# Substitutions in a nanobody designed against a dATP pyrophosphohydrolase

The target is a dATP pyrophosphohydrolase from a Poribacteria bacterium, possibly a single domain of the protein. The site is a glutamate-rich helical surface and its neighboring loops. The binder is a 122-residue nanobody, numbered sequentially rather than by an antibody scheme.

Target sequence: MRSAAIVVLERPDGSIAMQHRDDKPGLFGRNQWGLFGGGIEAGETPAEAAVREIAEELGIALRPDALRPLKTTRKAGGAYRHYFAYTVTDDFHGAVLMEGQDWRVMTPAEIENADVLEPHLELLRWYWPQPRT

Starting nanobody: DVQLVESGGGSVQAGGSLRLSCAASGRTSGALAYAWFRQAPGKEREFVVAIGLRKGRTSYADSVKGRFTISVDNAKDTVYLQMNSLKPEDTAVYYCAALIRDSVKGEVEKYWGLGTQVTVSS

Modelled complex:
Amino acid sequence: MRSAAIVVLERPDGSIAMQHRDDKPGLFGRNQWGLFGGGIEAGETPAEAAVREIAEELGIALRPDALRPLKTTRKAGGAYRHYFAYTVTDDFHGAVLMEGQDWRVMTPAEIENADVLEPHLELLRWYWPQPRT
Amino acid sequence: DVQLVESGGGSVQAGGSLRLSCAASGRTSGALAYAWFRQAPGKEREFVVAIGLRKGRTSYADSVKGRFTISVDNAKDTVYLQMNSLKPEDTAVYYCAALIRDSVKGEVEKYWGLGTQVTVSS
Repeated sequence: MRSAAIVVLERPDGSIAMQHRDDKPGLFGRNQWGLFGGGIEAGETPAEAAVREIAEELGIALRPDALRPLKTTRKAGGAYRHYFAYTVTDDFHGAVLMEGQDWRVMTPAEIENADVLEPHLELLRWYWPQPRT
Repeated sequence: DVQLVESGGGSVQAGGSLRLSCAASGRTSGALAYAWFRQAPGKEREFVVAIGLRKGRTSYADSVKGRFTISVDNAKDTVYLQMNSLKPEDTAVYYCAALIRDSVKGEVEKYWGLGTQVTVSS
């Protein structure tokens, strides 16, 4: 089990970019909505993996100094999920979905009404009462 | 530094084919993705296709699906765009783009080529 870096990509209004995950047998979160992110490679920090994963999945280049650590949670097998927030101020200009079926920028209400994979929904419910910086 | 040089553009009749090449040189070892964009006169630059290098995943604009194919020759650091069943609406300057990670800072930067003209006559 590999640790993961996961990013809450949000607009200033609090809406969040969500990925509709592929409908593949055996895929974690199969056909559910989730946050962008992925496995941390050997030799990467969690922040470096976050930047790389967002580039690979959505085609945009995040600034590492603007990633905000949010929370680290346990995965099965002694691995961790490292969550970050990132405020996107250019309305995702130039973004191109490279992984998954679809993506949408969703309000908290829309996310609550979508089939969101549990660890990500739990993180977002924890995050939403926090002040944004 | 990084350079992207496109070639293979030209004029072709509708229904024809062209193959574009993009040669990447310089600090390319951190490349994560390559893409093709295009810009017609008086329009904004628009996405055509991208390929992620680690997983090989591709993403195509709806307007080109089934007609265009992206591929990469990693040994030559060269990206190709095979364009079939060309239409006059495909007339544009085609730009190669790359997302490349700087391993020292972990930053990803976007690089652009200078473009190659494709003209499709009816």

All structures and binding effects here are model predictions, and experiments might show something different. Each variant makes one substitution in the running best, initially the starting nanobody, and is compared with it.

## 1. V108A

Binder V108, in CDR3, rests against target V51, A55 and A61. Shortening it to alanine is computed to be strongly unfavorable, and no reliable binding pose emerges. Alanine is probably too small to cover this nonpolar patch.

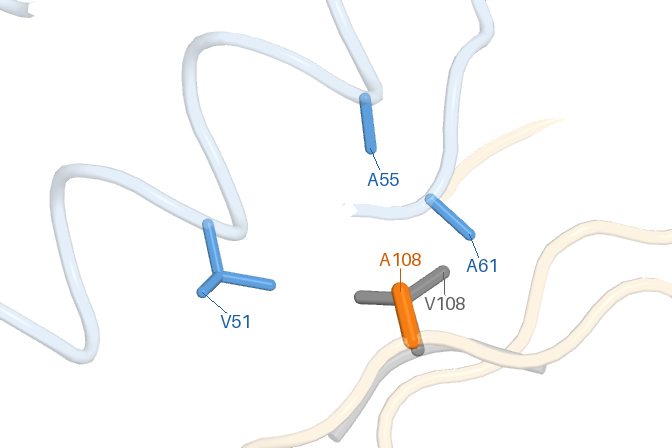
V108A beside target V51, A55 and A61, with the old side chain gray, the new one orange and target residues blue. Each close-up shows one of several predicted models, with close polar atoms joined by dashes; the discussion ignores those that don't recur across predictions.

## 2. G52F

Binder G52, in CDR2, only grazes target M98. With phenylalanine here, the variant scores about level with the running best and is not kept. The ring lies against target E56, but the pose shifts, separating binder K55 from target E99 and binder R57 from target D22 and E99. These losses may cancel the added packing.

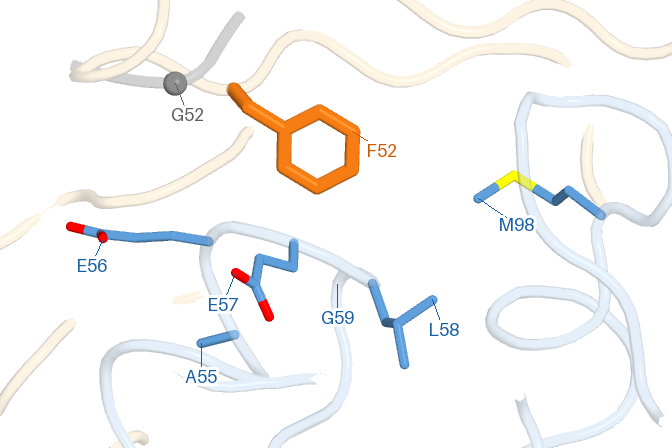
G52F with target A55, E56, E57, L58, G59 and M98.

## 3. L32E

Binder L32, in CDR1, leans on target R52. Glutamate in its place scores far below the running best, and the model cannot place the binder with confidence. Although glutamate could in principle pair with arginine, nonpolar contact may matter more here, and the surrounding surface is already acidic.

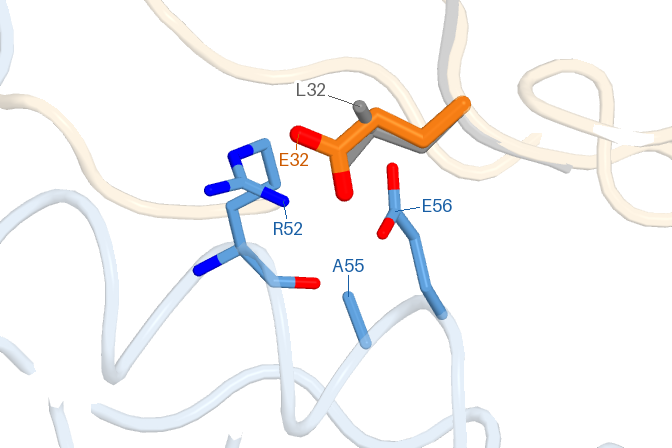
L32E, overlaid on the earlier design's pose, with target R52, A55 and E56.

## 4. G106R

Binder G106, in CDR3, makes only glancing contact with target E48 and V51. With arginine, the modelled interface improves, and G106R is carried forward. The new side chain lies along target E48, forms a salt bridge with it and hydrogen-bonds to the backbone of target G43. Its length and positive charge appear to suit this acidic area.

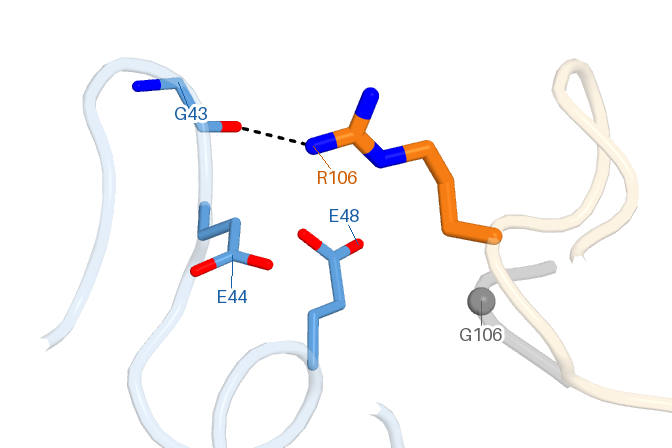
G106R with target G43, E44 and E48.

## 5. K110Y

Binder K110, in CDR3, brushes target G59 and G94. The tyrosine variant scores far below the running best. Y110 hydrogen-bonds to the backbone of target G59, and binder A33 gains contact with target M98, so the contacts do not explain the drop.

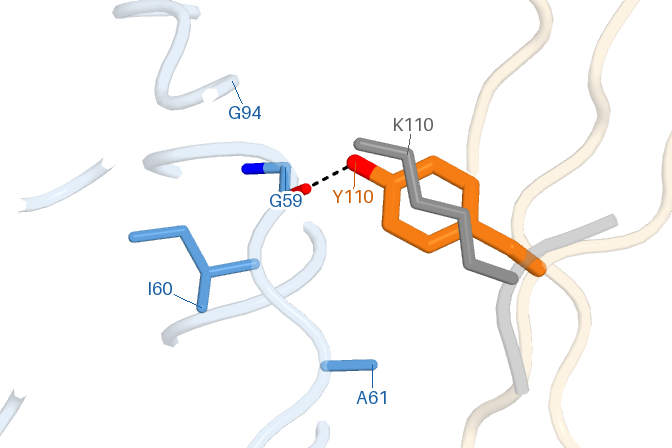
K110Y with target G59, I60, A61 and G94.

## 6. A33V

Binder A33, in CDR1, has no consistent contact with the target. Valine here is computed to be favorable and joins G106R in the running best. V33 reaches target A55 and E56 only lightly. It may fill a little space or steady the loop, but such faint contacts leave the reason uncertain.

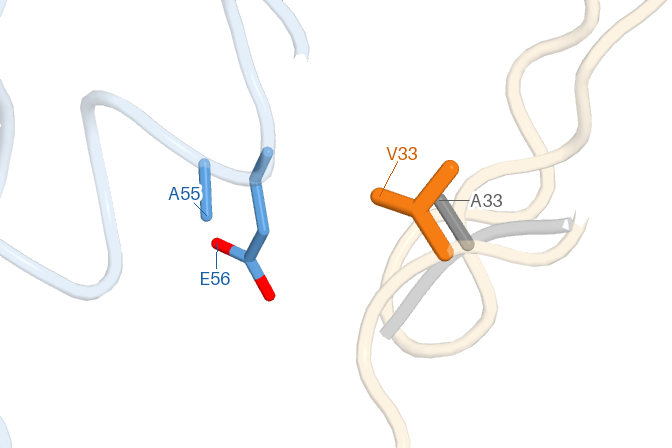
A33V with target A55 and E56.

## 7. R54H

Binder R54, in CDR2, forms salt bridges with target E41 and E56 while lying against the similarly charged target R52. On substitution with histidine, the modelled interface deteriorates. H54 touches E41 and E56 and hydrogen-bonds to E41, but the salt bridges are gone. A shorter, mostly neutral side chain seems a poorer partner for these glutamates.

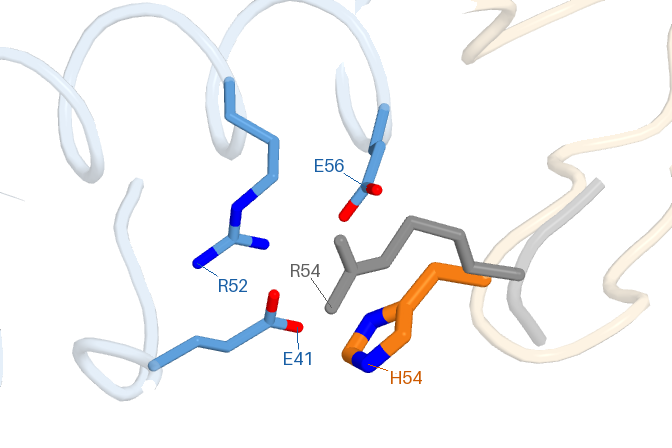
R54H with target E41, R52 and E56.

## 8. V33D

Binder V33 sits in light contact with target A55 and E56. Aspartate at this position is computed to be strongly unfavorable. D33 grazes the same residues and target G59, while binder L99 gains contact with target I60. A carboxylate beside E56 probably brings repulsion and a cost for shedding water, which alanine and valine avoid.

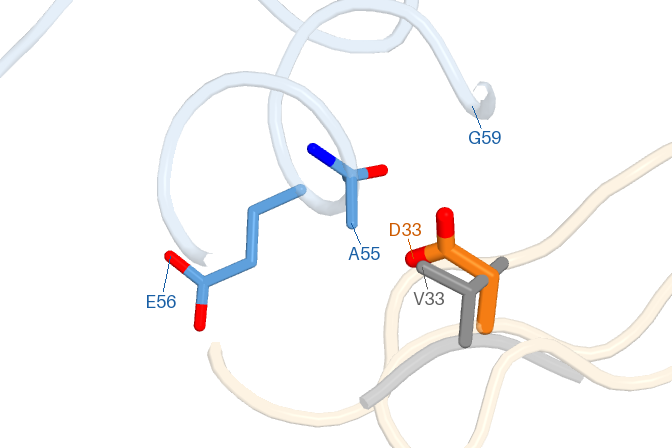
V33D with target A55, E56 and G59.

## 9. G52V

Binder G52, still only skimming target M98, now becomes valine. The variant scores above the running best and replaces it. V52 settles against target E56, binder V33 now presses on target E56 and M98, and binder R54 adds a salt bridge to target E53. Binder S59 loses its hydrogen bond to the target L97 backbone, and binder V108 loses target A55. Valine may fill the space with less disturbance than phenylalanine, though that variant lacked V33 and R106.

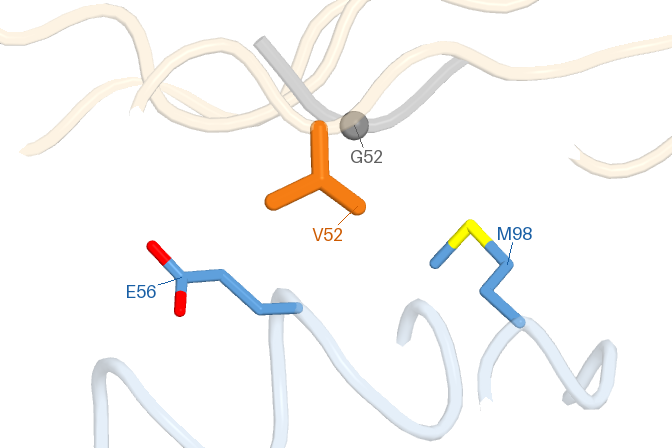
G52V with target E56 and M98.

## 10. L32F

Binder L32, which rests on target R52, is enlarged to phenylalanine. The modelled interface deteriorates sharply. F32 spreads over target R52, A55 and E56, but binder R54 loses its salt bridges to target E53 and E56, and binder V33 leaves target M98. Binder K55 picks up target E53 while nearing the positive R52, and binder F47 gains M98. The ring seems to disturb better-placed neighbors.

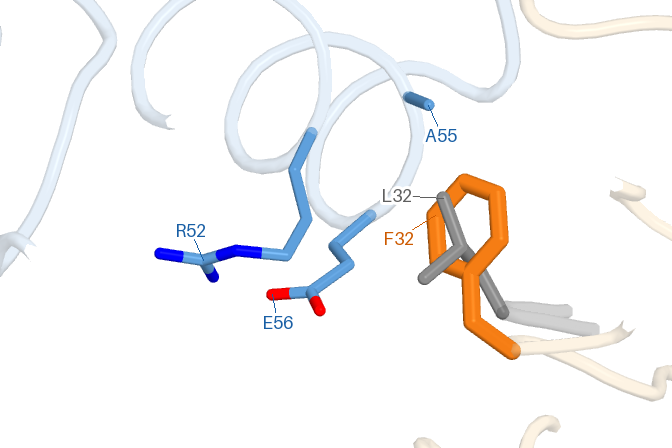
L32F with target R52, A55 and E56.

## 11. K55H

Binder K55, in CDR2, forms a salt bridge with target E99. Histidine is computed to be roughly neutral, and lysine stays. H55 makes no lasting target contact, suggesting that this salt bridge contributes little, perhaps because water competes for the charges.

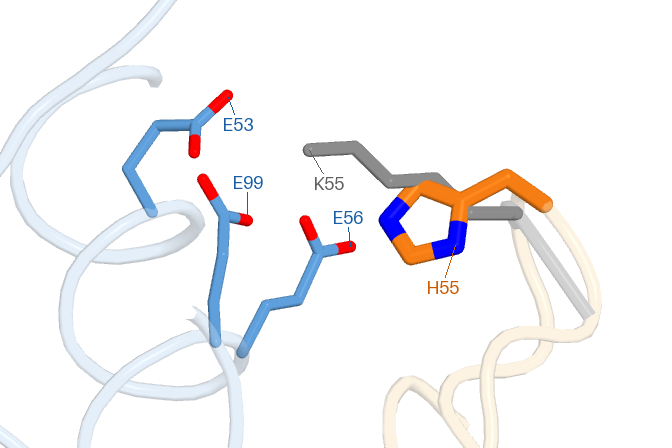
K55H with target E53, E56 and E99.

## 12. L32R

Arginine now replaces binder L32 against target R52. The variant scores far below the running best and yields no dependable pose. Repulsion from R52 is plausible, but glutamate and phenylalanine also fare badly, so the position probably needs both leucine's shape and its nonpolar character.

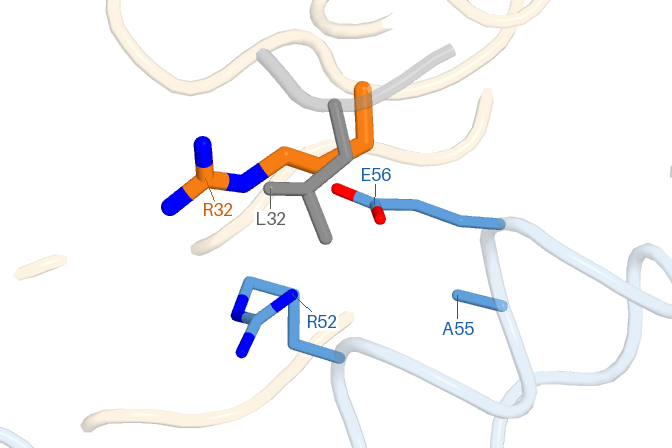
L32R with target R52, A55 and E56.

## 13. L99A

Binder L99, in CDR3, covers target A55 and G59. Trimming it to alanine is computed to be unfavorable. A99 has no stable target contact, although binder K110 gains contact with target A61 and a hydrogen bond to the G59 backbone. These apparently do not replace leucine's coverage of a surface formed by small residues.

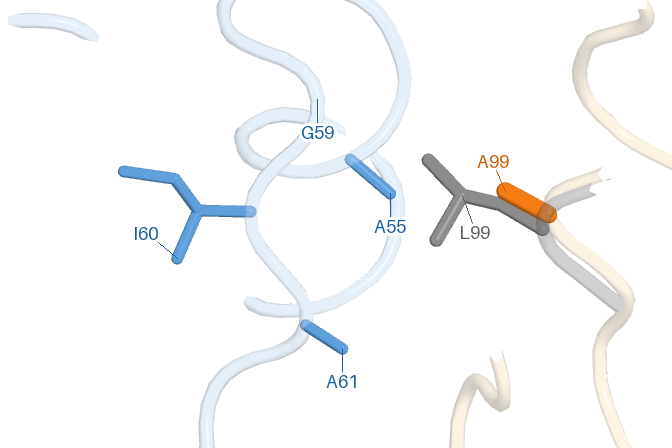
L99A with target A55, G59, I60 and A61.

## 14. R101F

Binder R101, in CDR3, forms a salt bridge with target E44, hydrogen-bonds to the target E48 backbone and lies against the positive target R52. With phenylalanine, the modelled interface is essentially no better or worse, and arginine is retained. F101 has no persistent target contact, and binder S59 loses a hydrogen bond to the target M98 backbone. Relief of repulsion from R52 may offset these losses.

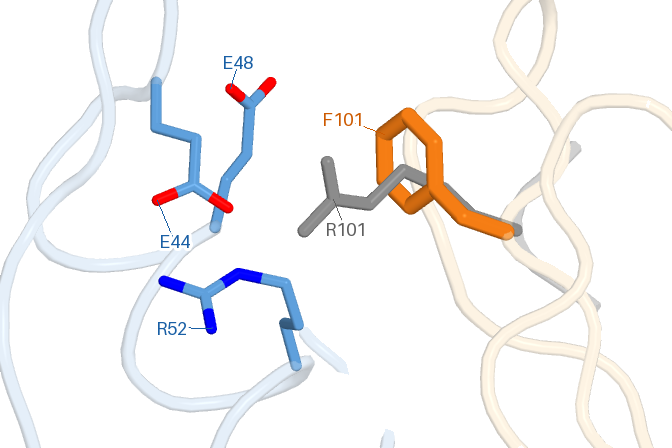
R101F with target E44, E48 and R52.

## 15. L99N

Binder L99, seated over target A55 and G59, is exchanged for asparagine. The modelled interface deteriorates markedly. N99 only skims target A55, G59 and I60. Binder K110 gains a hydrogen bond to the G59 backbone, while binder S59 loses its bond to target M98. An unpaired polar amide probably costs more here than the gap left by alanine.

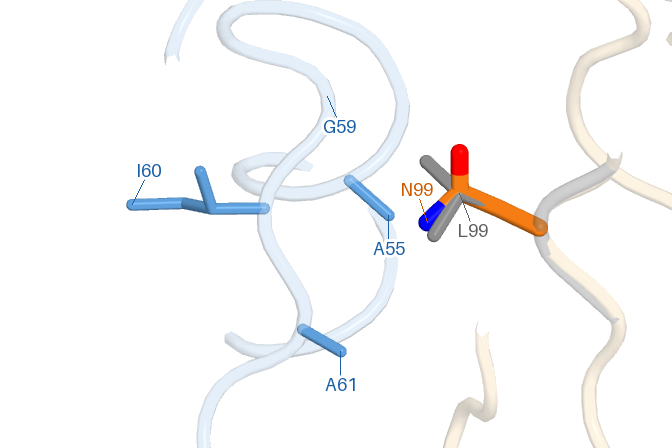
L99N with target A55, G59, I60 and A61.

## 16. V108M

In the running best, binder V108 contacts target V51 and A61. The methionine variant scores below it. M108 also reaches target A55, but binder R101 and R106 lose their packing against target R52 and E48, respectively, and binder S59 loses its hydrogen bond to target M98. Given the alanine result, the patch seems to suit an intermediate size, with methionine displacing nearby contacts.

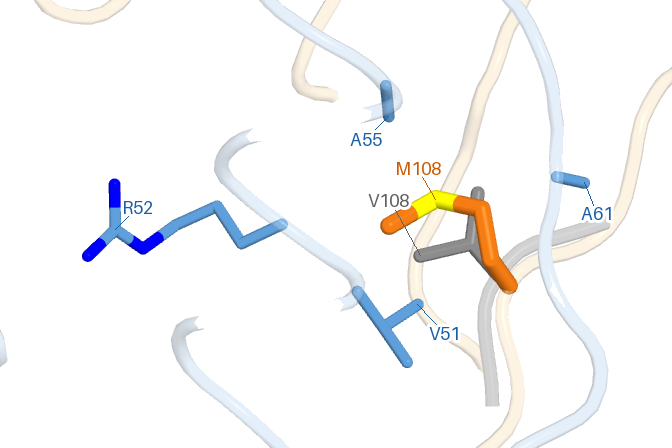
V108M with target V51, R52, A55 and A61.

## 17. L99E

Glutamate replaces binder L99 over target A55 and G59. The substitution is computed to be highly unfavorable. E99 on the binder keeps those contacts, and binder V108 trades target A61 for A55. As with asparagine, binder K110 gains the target G59 backbone and binder S59 loses its bond to target M98. Contact alone appears insufficient when it places a charge against a largely nonpolar patch.

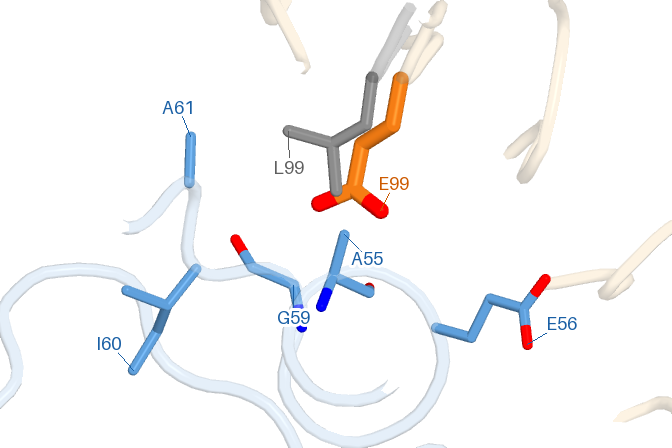
L99E with target A55, E56, G59, I60 and A61.

## The resulting design

The best design overall is variant 9, which carries A33V, G52V and G106R. It scores far above the starting nanobody, and its interface is predicted with confidence.

Final nanobody: DVQLVESGGGSVQAGGSLRLSCAASGRTSGALVYAWFRQAPGKEREFVVAIVLRKGRTSYADSVKGRFTISVDNAKDTVYLQMNSLKPEDTAVYYCAALIRDSVKREVEKYWGLGTQVTVSS

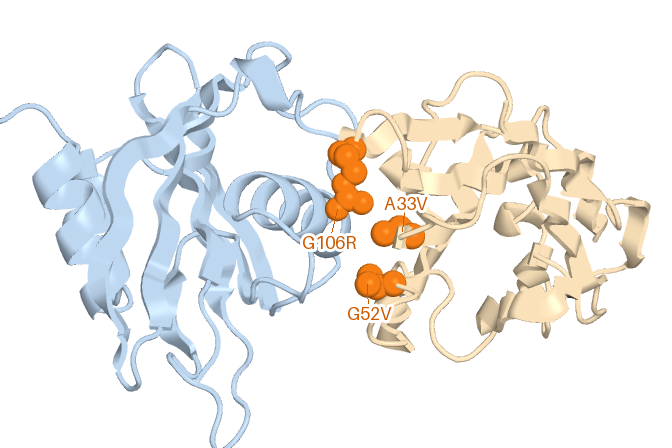
The whole final complex, with the target pale blue, the binder pale orange and side chains that differ from the start as orange spheres.

## What the predictions favor

The predictions favor closely sized aliphatic side chains along the target helix: binder L32 against target R52, L99 over target A55 and G59, and V108 against target V51 and A61. Valines at binder positions 33 and 52 add compact packing around target E56, with V33 also reaching target M98. Framework F37 and F47 contact target V96, but their contribution is untested.

For the acidic areas, the predictions favor arginine at binder position 54, facing target E41, E53 and E56, and at 106, facing target E48. The salt bridges of binder K55 and R101 appear individually dispensable.

The changes predicted to weaken binding, and so to be avoided, are acidic residues at binder positions 32, 33 and 99, arginine or phenylalanine at 32, histidine at 54, alanine or asparagine at 99, alanine or methionine at 108, and tyrosine at 110. In these models, added contact tends to help when the side chain suits the local size and polarity and leaves the important neighboring interactions intact.